Shaping a nanobody against glycine cleavage system H protein 1

An exposed strand poses a double chemical problem: its backbone offers hydrogen bonds that demand precise alignment, while the nonpolar side chains around it need covering by groups of matching shape. Such a strand, next to a short helix, formed the site on this target, the lipoyl-binding domain of glycine cleavage system H protein 1 from Pseudomonas putida. Nothing was measured in the laboratory: the structures were predicted, and each effect was judged by how the model rated the interface.

Target sequence: SVTVGITAYAQNALGDVVFVQLPELQQYEKGNEASTVESVKAASGVYMPLTGEVVEVNGQLEDSPELVNEDPMGEGWFFRFI

Starting nanobody: QVQLQESGGGLVQAGGSLRLSCAASAADFSDYGLGWYRQAPGKERAAAAAASPGGDTYAADSVKGRFTISRDNAKNTVYLQMNSLKPEDTAVYYCAAEYGDVIGVIYWGQGTQVTVSS

Predicted structure:
Amino acid sequence: SVTVGITAYAQNALGDVVFVQLPELQQYEKGNEASTVESVKAASGVYMPLTGEVVEVNGQLEDSPELVNEDPMGEGWFFRFI
Amino acid sequence: QVQLQESGGGLVQAGGSLRLSCAASAADFSDYGLGWYRQAPGKERAAAAAASPGGDTYAADSVKGRFTISRDNAKNTVYLQMNSLKPEDTAVYYCAAEYGDVIGVIYWGQGTQVTVSS
Repeated sequence: SVTVGITAYAQNALGDVVFVQLPELQQYEKGNEASTVESVKAASGVYMPLTGEVVEVNGQLEDSPELVNEDPMGEGWFFRFI
Repeated sequence: QVQLQESGGGLVQAGGSLRLSCAASAADFSDYGLGWYRQAPGKERAAAAAASPGGDTYAADSVKGRFTISRDNAKNTVYLQMNSLKPEDTAVYYCAAEYGDVIGVIYWGQGTQVTVSS
């Protein structure tokens, strides 16, 4: 499976994340907006790089969106697809 | 899928320089953000330098002024020029290709060891 999370550039540039909308467990086409993230600075869509099926989401981000900033390489992942 | 292969690591004395290269197999390489991450012994993997698809760059405070990321879209290659190396720069360096501006898919290379002796 492939894991979606914060990019290296954004780790420095993104302010505090305050809201994450996670995708449904379903198939998405390349380029579909599967998820969104909002920080104190901006809102951004999260787009599928390939057609694939979302098989797992990190539900912790709904209650603890700050994990994206605080543990980006660990518990701060968004979702996984195949 | 994107496959990444790092090269250019090795042993170097403090104060020295190395240039890391990462060759990517991706049809749309110019759409990817690129990053160099490093993992020092006993530490978590952390971003050292990054380049957006639009050409903006970032370097972590610990390497700012010493490390420069660059990309050559014609050759599907990203580079990390490392100058004024210090023993604390010793780590495995990983190339990453990232699809997405802020949040995205991250593809990883297998890593290349850089060792800086005092």

Residues are numbered sequentially along each chain, without an antibody numbering scheme. In the starting model, the nanobody's third binding loop, CDR3, ran along the target's strand at Gly5, while CDR2 and the framework met the helix at the target's Ala8 and Tyr9. Each step mutated the reference, meaning the best nanobody so far, and was compared with it.

The first step made V102N, I103T and G104S in CDR3. Val102 had hydrogen-bonded through its backbone to target Thr7, Ile103 had nestled among target Gly5, Ile6, Val37, Val46 and Phe78, and Gly104 had paired with the backbone of target Gly5. Predicted binding was reduced. The model found no dependable pose, perhaps because polar side chains covered this greasy patch poorly.

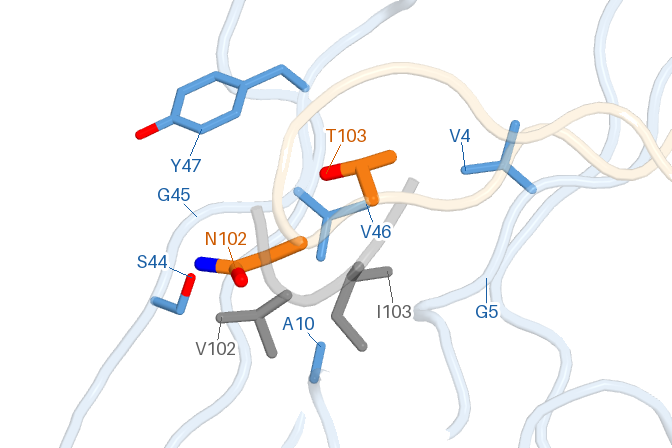
I103T and V102N near target Gly5, Ala10 and Val46, with old side chains gray, new ones orange and target residues blue. Only one of the repeated predictions is pictured each time, with dashes for its possible hydrogen bonds; some don't hold up in repeat predictions, and the text doesn't count them.

Next came E98G, Y99K and V105I, also in CDR3. Glu98 had lain against target Thr7 and Ala8, hydrogen-bonding to the latter's backbone; Tyr99 had touched target Pro49; and Val105 had met target Val2, Pro49 and Phe81. The variant scored far below the reference. Its placement was uncertain, but glycine could not have supplied a side-chain hydrogen bond, one plausible cost among the three changes.

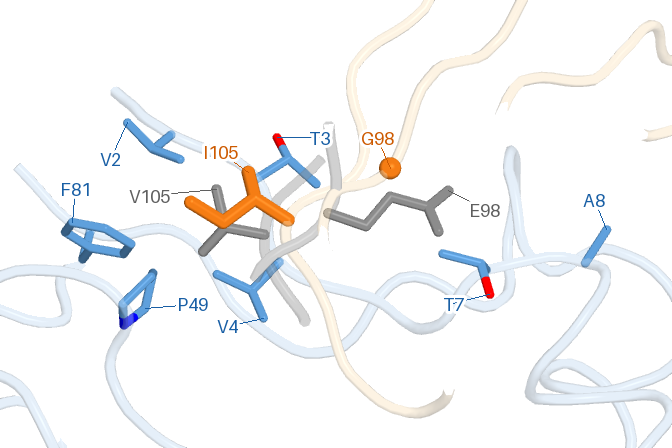
V105I and E98G beside target Val2, Thr7, Ala8 and Phe81.

The third step combined A50G, E98A and Y107H. Ala50 in CDR2 had rested on target Ala8 and Tyr9, Glu98 had held the start of that helix, and Tyr107 had only grazed target Leu50. These mutations were expected to hurt. No clear pose emerged. A helix's first turn has unpaired backbone NH groups that suit a carboxylate, so losing Glu98 may have mattered.

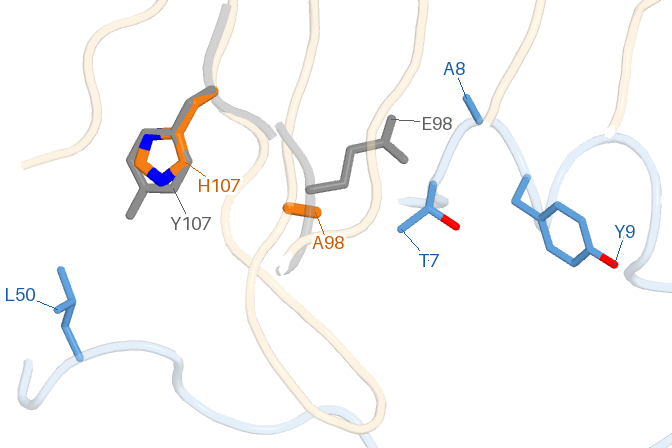
E98A and Y107H laid onto the reference pose, near target Thr7, Ala8 and Leu50.

I103M and V105R then altered two nonpolar CDR3 contacts: Ile103 in the hollow by target Val46 and Phe78, and Val105 against target Val2, Pro49 and Phe81. By the model, this nanobody was much less likely to bind. It could not be placed reliably. Arginine probably suited the nonpolar surface badly, and flexible methionine may have filled the hollow less firmly.

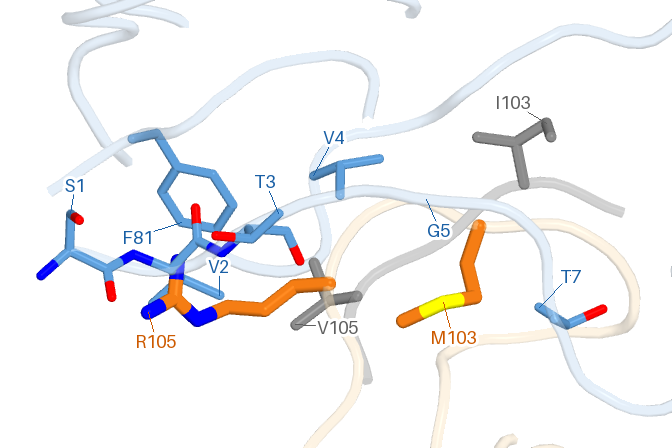
I103M and V105R overlaid on the reference pose, with target Val2, Gly5 and Phe81.

In the fifth step, A50Y and I103F put aromatic rings where Ala50 had touched target Ala8 and Tyr9 and where Ile103 had occupied the hollow. Predicted binding was essentially unchanged, and the reference stayed. Both new residues kept their predecessors' partners, and the nanobody's Tyr99 gained a hydrogen bond to target Lys30. Both sites apparently had room for a ring, with no net benefit.

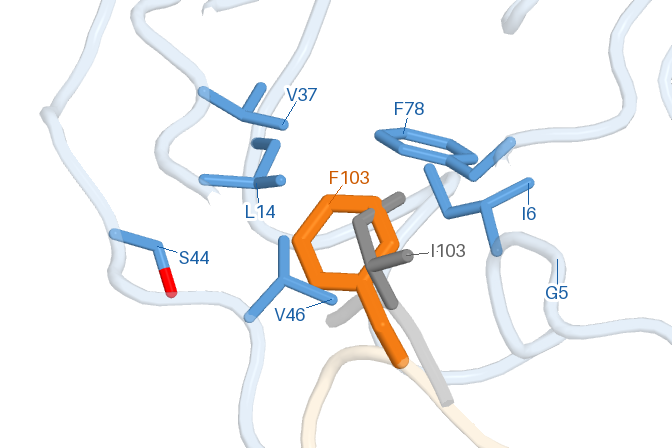
I103F among target Ile6, Val37, Val46 and Phe78.

V102T and G104V followed. Besides its backbone bonds to target Thr7, Val102 had covered target Ala10, Leu14 and Ser44, while Gly104 had paired with target Gly5. The pair was expected to reduce affinity. The model settled on no firm arrangement. Threonine added a hydroxyl to a largely nonpolar contact, and valine may have crowded the meeting of the two backbones.

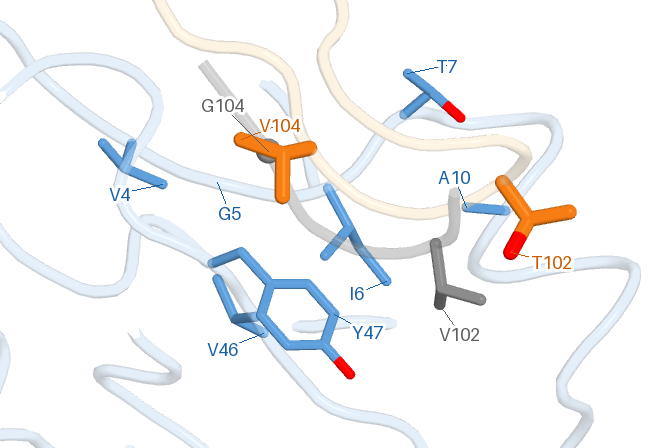
V102T and G104V near target Gly5, Thr7 and Ala10.

The seventh step, G100H with G104W, replaced two CDR3 glycines, one just brushing target Thr7 and the other bonded to target Gly5. It scored below the reference. With no trustworthy pose to inspect, the cause could only be inferred: glycine permits close approaches and backbone angles that large rings do not.

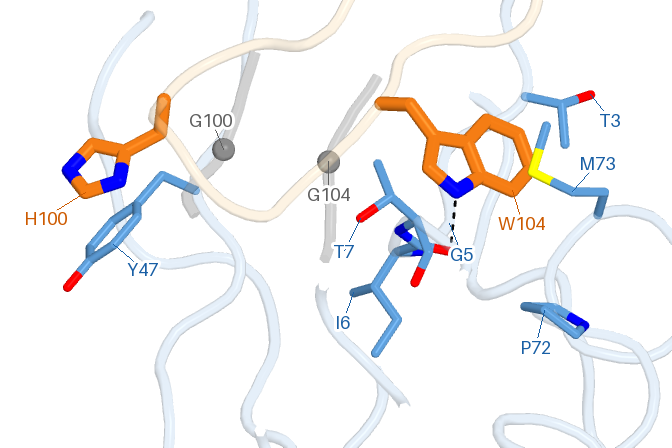
G104W and G100H near target Gly5, Thr7 and Tyr47.

Y58N, V102T and G104Y came together next. Tyr58 in CDR2 had leaned on target Tyr9 and Asn12, and Val102 and Gly104 had secured CDR3 to target Thr7 and Gly5. Predicted binding fell sharply. The pose was unresolved; asparagine offered the helix less nonpolar surface, and tyrosine may have obstructed the strand pairing.

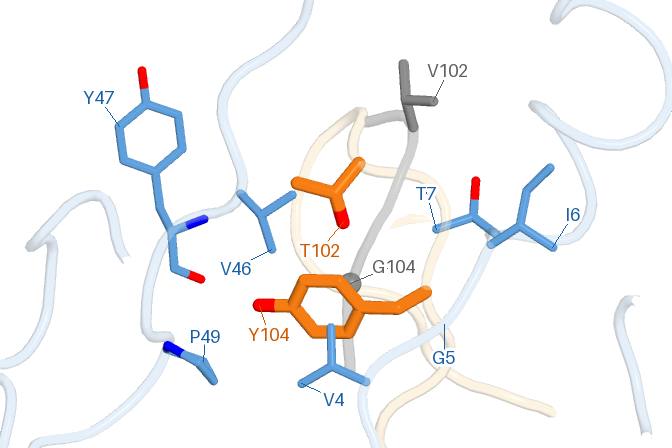
V102T and G104Y superimposed on the reference pose, near target Gly5, Thr7 and Tyr47.

The ninth step paired Y58F, which removed the hydroxyl from the ring touching target Tyr9 and Asn12, with G104S, which added a small side chain opposite target Gly5. The model expected a large loss of affinity. It offered no credible pose. Since every variant lacking Gly104 had fared poorly, even serine may have been too big there, though Y58F could not be excluded as a cause.

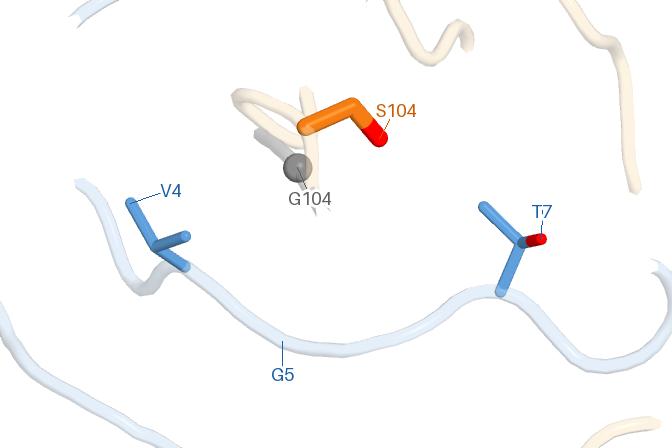
G104S beside target Val4, Gly5 and Thr7.

A50E, Y58Q and E98L all faced the helix, where Ala50 had contacted target Ala8 and Tyr9, Tyr58 had met target Tyr9 and Asn12, and Glu98 had bonded to target Ala8. This nanobody was less likely to bind, by the model. Its position was left in doubt. Plausibly the chemistry was inverted, with polar groups on nonpolar contacts and leucine where a hydrogen-bond acceptor had been.

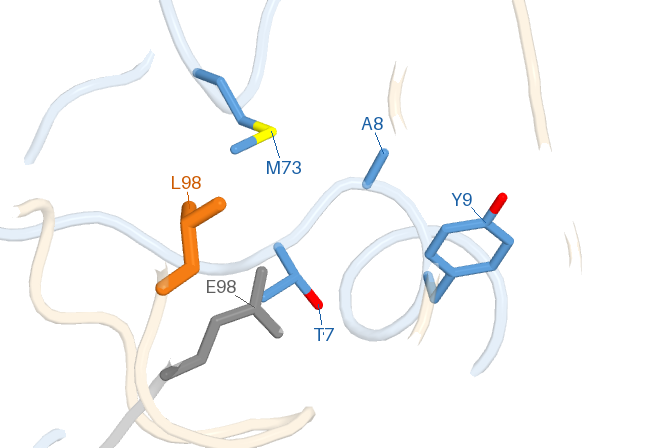
E98L near target Thr7, Ala8 and Tyr9.

The eleventh step exchanged two tyrosines through Y58L and Y99T. Tyr58 had lain against target Tyr9 and Asn12, and Tyr99 against target Pro49. Predicted binding improved, and this variant became the reference. Leu58 kept both partners and reached target Ala13, whereas Thr99 only skimmed Pro49. The nanobody's Val102 lost target Leu14 and Ser44, and its Ile103 traded target Val37 for Val4. Leucine may have fitted the helix better, although the two mutations were not tested separately.

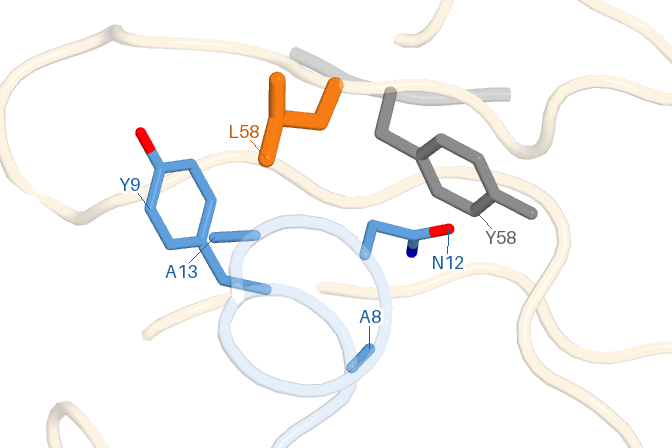
Y58L against target Tyr9, Asn12 and Ala13.

On that background came G100S, D101E and G104R. Gly100 had been at the fringe of target Thr7, Asp101 had bonded to that residue through its backbone, and Gly104 had paired with target Gly5. The result scored far below the reference. No convincing pose remained. The longer acid could in principle keep a backbone bond, making bulky arginine at the strand pairing the likelier culprit.

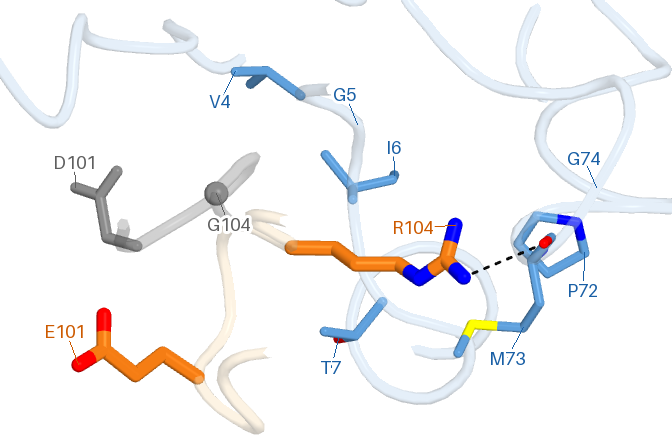
G104R and D101E near target Gly5, Thr7 and Met73.

The thirteenth step introduced T57G, E98I and G104T. Thr57 had made only glancing contact with target Tyr9, while Glu98 and Gly104 had bonded to the backbone at target Ala8 and Gly5. A steep drop in affinity was predicted. The model could not position the nanobody with confidence, possibly because both hydrogen-bonding sites were disturbed at once.

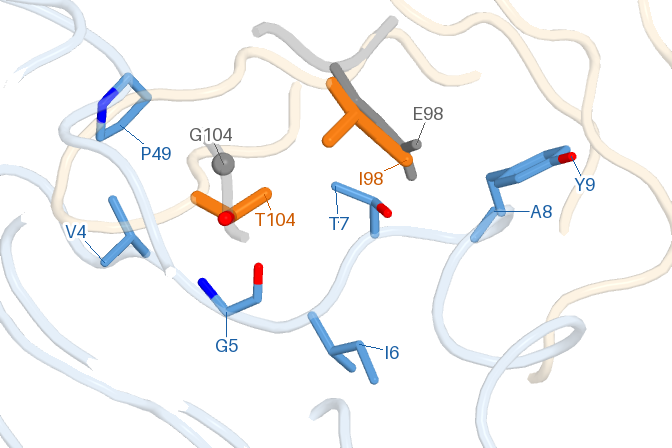
G104T and E98I mapped onto the reference pose, near target Gly5, Thr7 and Ala8.

G35A, L58P and G100L touched all three binding loops. Gly35 and Gly100 had lightly contacted target Ala8 and Thr7, respectively, and Leu58 had covered target Tyr9, Asn12 and Ala13. The set was expected to hurt considerably. The complex was poorly defined. Proline, rigid and lacking a backbone NH, may have distorted CDR2, and the added methyl at position 35 may have crowded the helix.

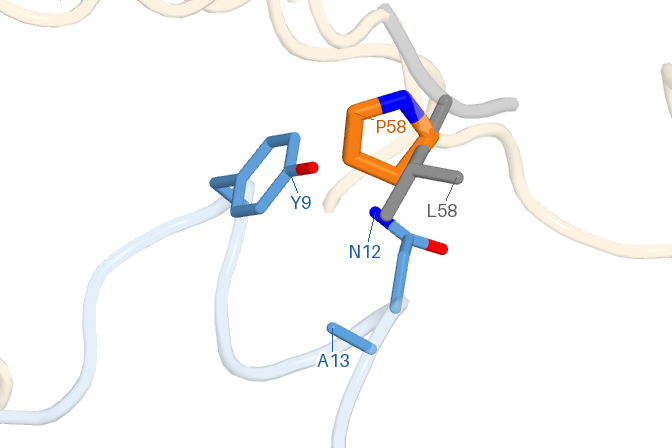
L58P laid onto the reference pose, beside target Tyr9, Asn12 and Ala13.

The fifteenth step tried L58I, A59S and G100L. Leu58 had sat on the helix, with Ala59 just reaching target Asn12 and Gly100 just reaching target Thr7. The variant scored about level with the reference, which was retained. However, it adopted a different pose, in which none of the new residues touched the target consistently. The contacts did not explain the tie, nor did it show that the original interface tolerated these mutations.

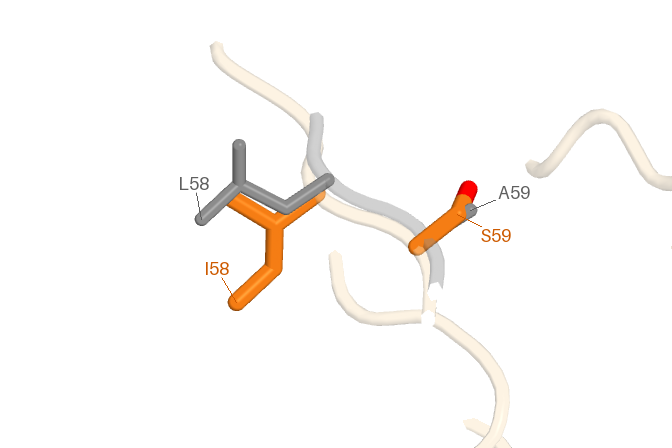
L58I and A59S, with the old nanobody laid onto the new pose and no target residue close enough to draw.

E98D and G104V then shortened the acid that had bonded to target Ala8 and enlarged the residue paired with target Gly5. By the model, binding became far less likely. No secure pose was found. Aspartate kept the charge but may have lacked the reach, although valine at position 104 could have accounted for the loss by itself.

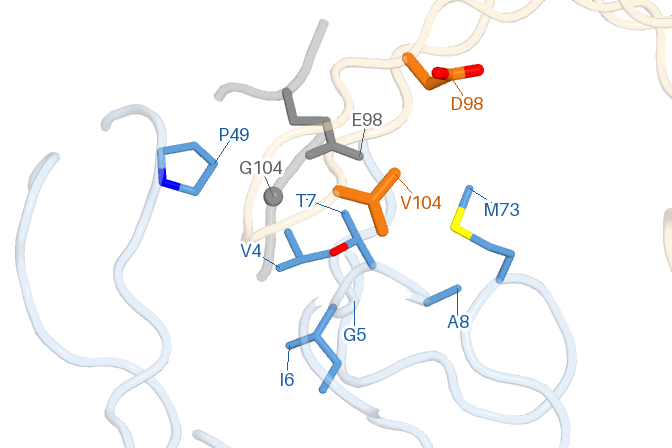
G104V and E98D near target Gly5, Thr7 and Ala8.

A50I and A59Y added bulk to CDR2, where Ala50 had touched target Ala8 and Tyr9 and Ala59 had brushed target Asn12. Predicted binding was reduced. The pose shifted: Ile50 kept only target Ala8, Tyr59 found no stable partner, and the framework's Tyr37 and Ala47 lost Ala8, including the hydrogen bond from Tyr37. Since tyrosine had fitted at position 50, size alone seemed an unlikely cause; isoleucine's branching or the new Tyr59 may have displaced the helix.

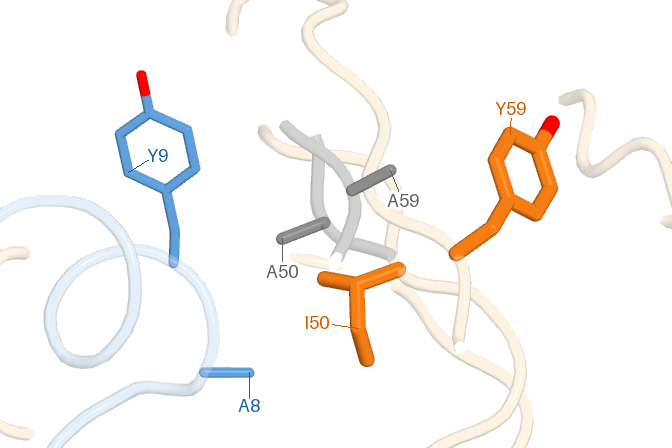
A50I and A59Y with target Ala8 and Tyr9.

The eighteenth step made T99Y, D101E and V105A. Thr99 had hardly reached target Pro49, Asp101 had bonded through its backbone to target Thr7, and Val105 had touched target Val2 and Phe81. The combination was expected to enhance affinity greatly, and it became the reference. The restored Tyr99 covered target Met48 and Pro49, Glu101 kept the backbone bond, and Ala105 sat on target Pro49 and Phe81. The nanobody's Ile106 gained a backbone hydrogen bond to target Thr3, its Val102 regained target Leu14, and its Ile103 returned from target Val4 to Val37, while its Leu58 lost target Asn12 and Ala13. The smaller alanine may have let the strands pair further along, but no mutation could be credited alone.

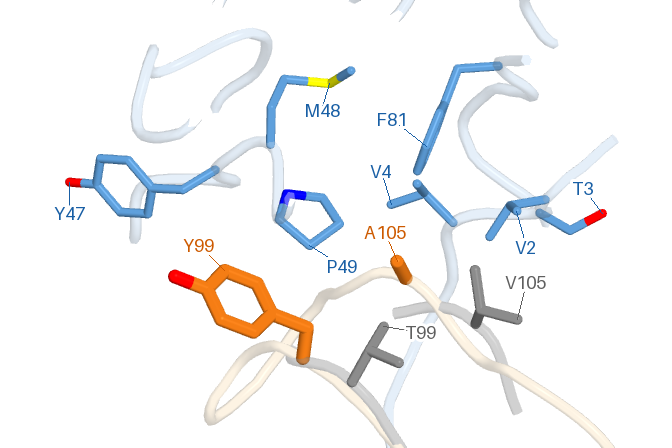
V105A and T99Y near target Val2, Met48, Pro49 and Phe81.

This was the best design overall. It differed from the start by Y58L, D101E and V105A, scored far above it, and had a confidently modelled interface.

Final nanobody: QVQLQESGGGLVQAGGSLRLSCAASAADFSDYGLGWYRQAPGKERAAAAAASPGGDTLAADSVKGRFTISRDNAKNTVYLQMNSLKPEDTAVYYCAAEYGEVIGAIYWGQGTQVTVSS

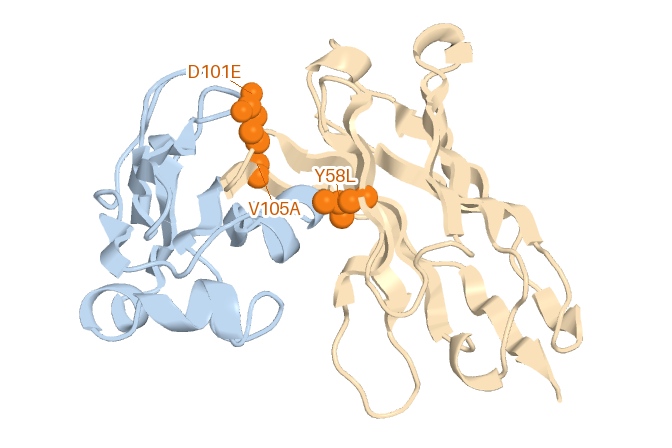
The final complex, with the target pale blue, the nanobody pale orange and side chains that differ from the start as orange spheres.

For this target, the predictions favored a CDR3 that pairs its backbone with target Thr3, Gly5 and Thr7 through nanobody positions 106, 104 and 102. Gly104 looked especially worth keeping, since every variant that replaced it scored lower, though always alongside other mutations. The models preferred nonpolar Val102, isoleucine or phenylalanine at 103 for the hollow by target Val46 and Phe78, and a small alanine at 105 against target Pro49 and Phe81. The best design also had Tyr99 over target Met48 and Pro49, and Glu101, whose contact came from its backbone.

At the helix, the predictions favored nanobody Glu98 and Tyr37 hydrogen-bonding to the backbone of target Ala8, with Ala50 and Leu58 against target Tyr9. With the caution that these mutations all came in groups, they argued against any side chain at 104, shortening or removing the acid at 98, polar residues at 102 and 103, anything larger than valine at 105, and proline or polar amides at 58.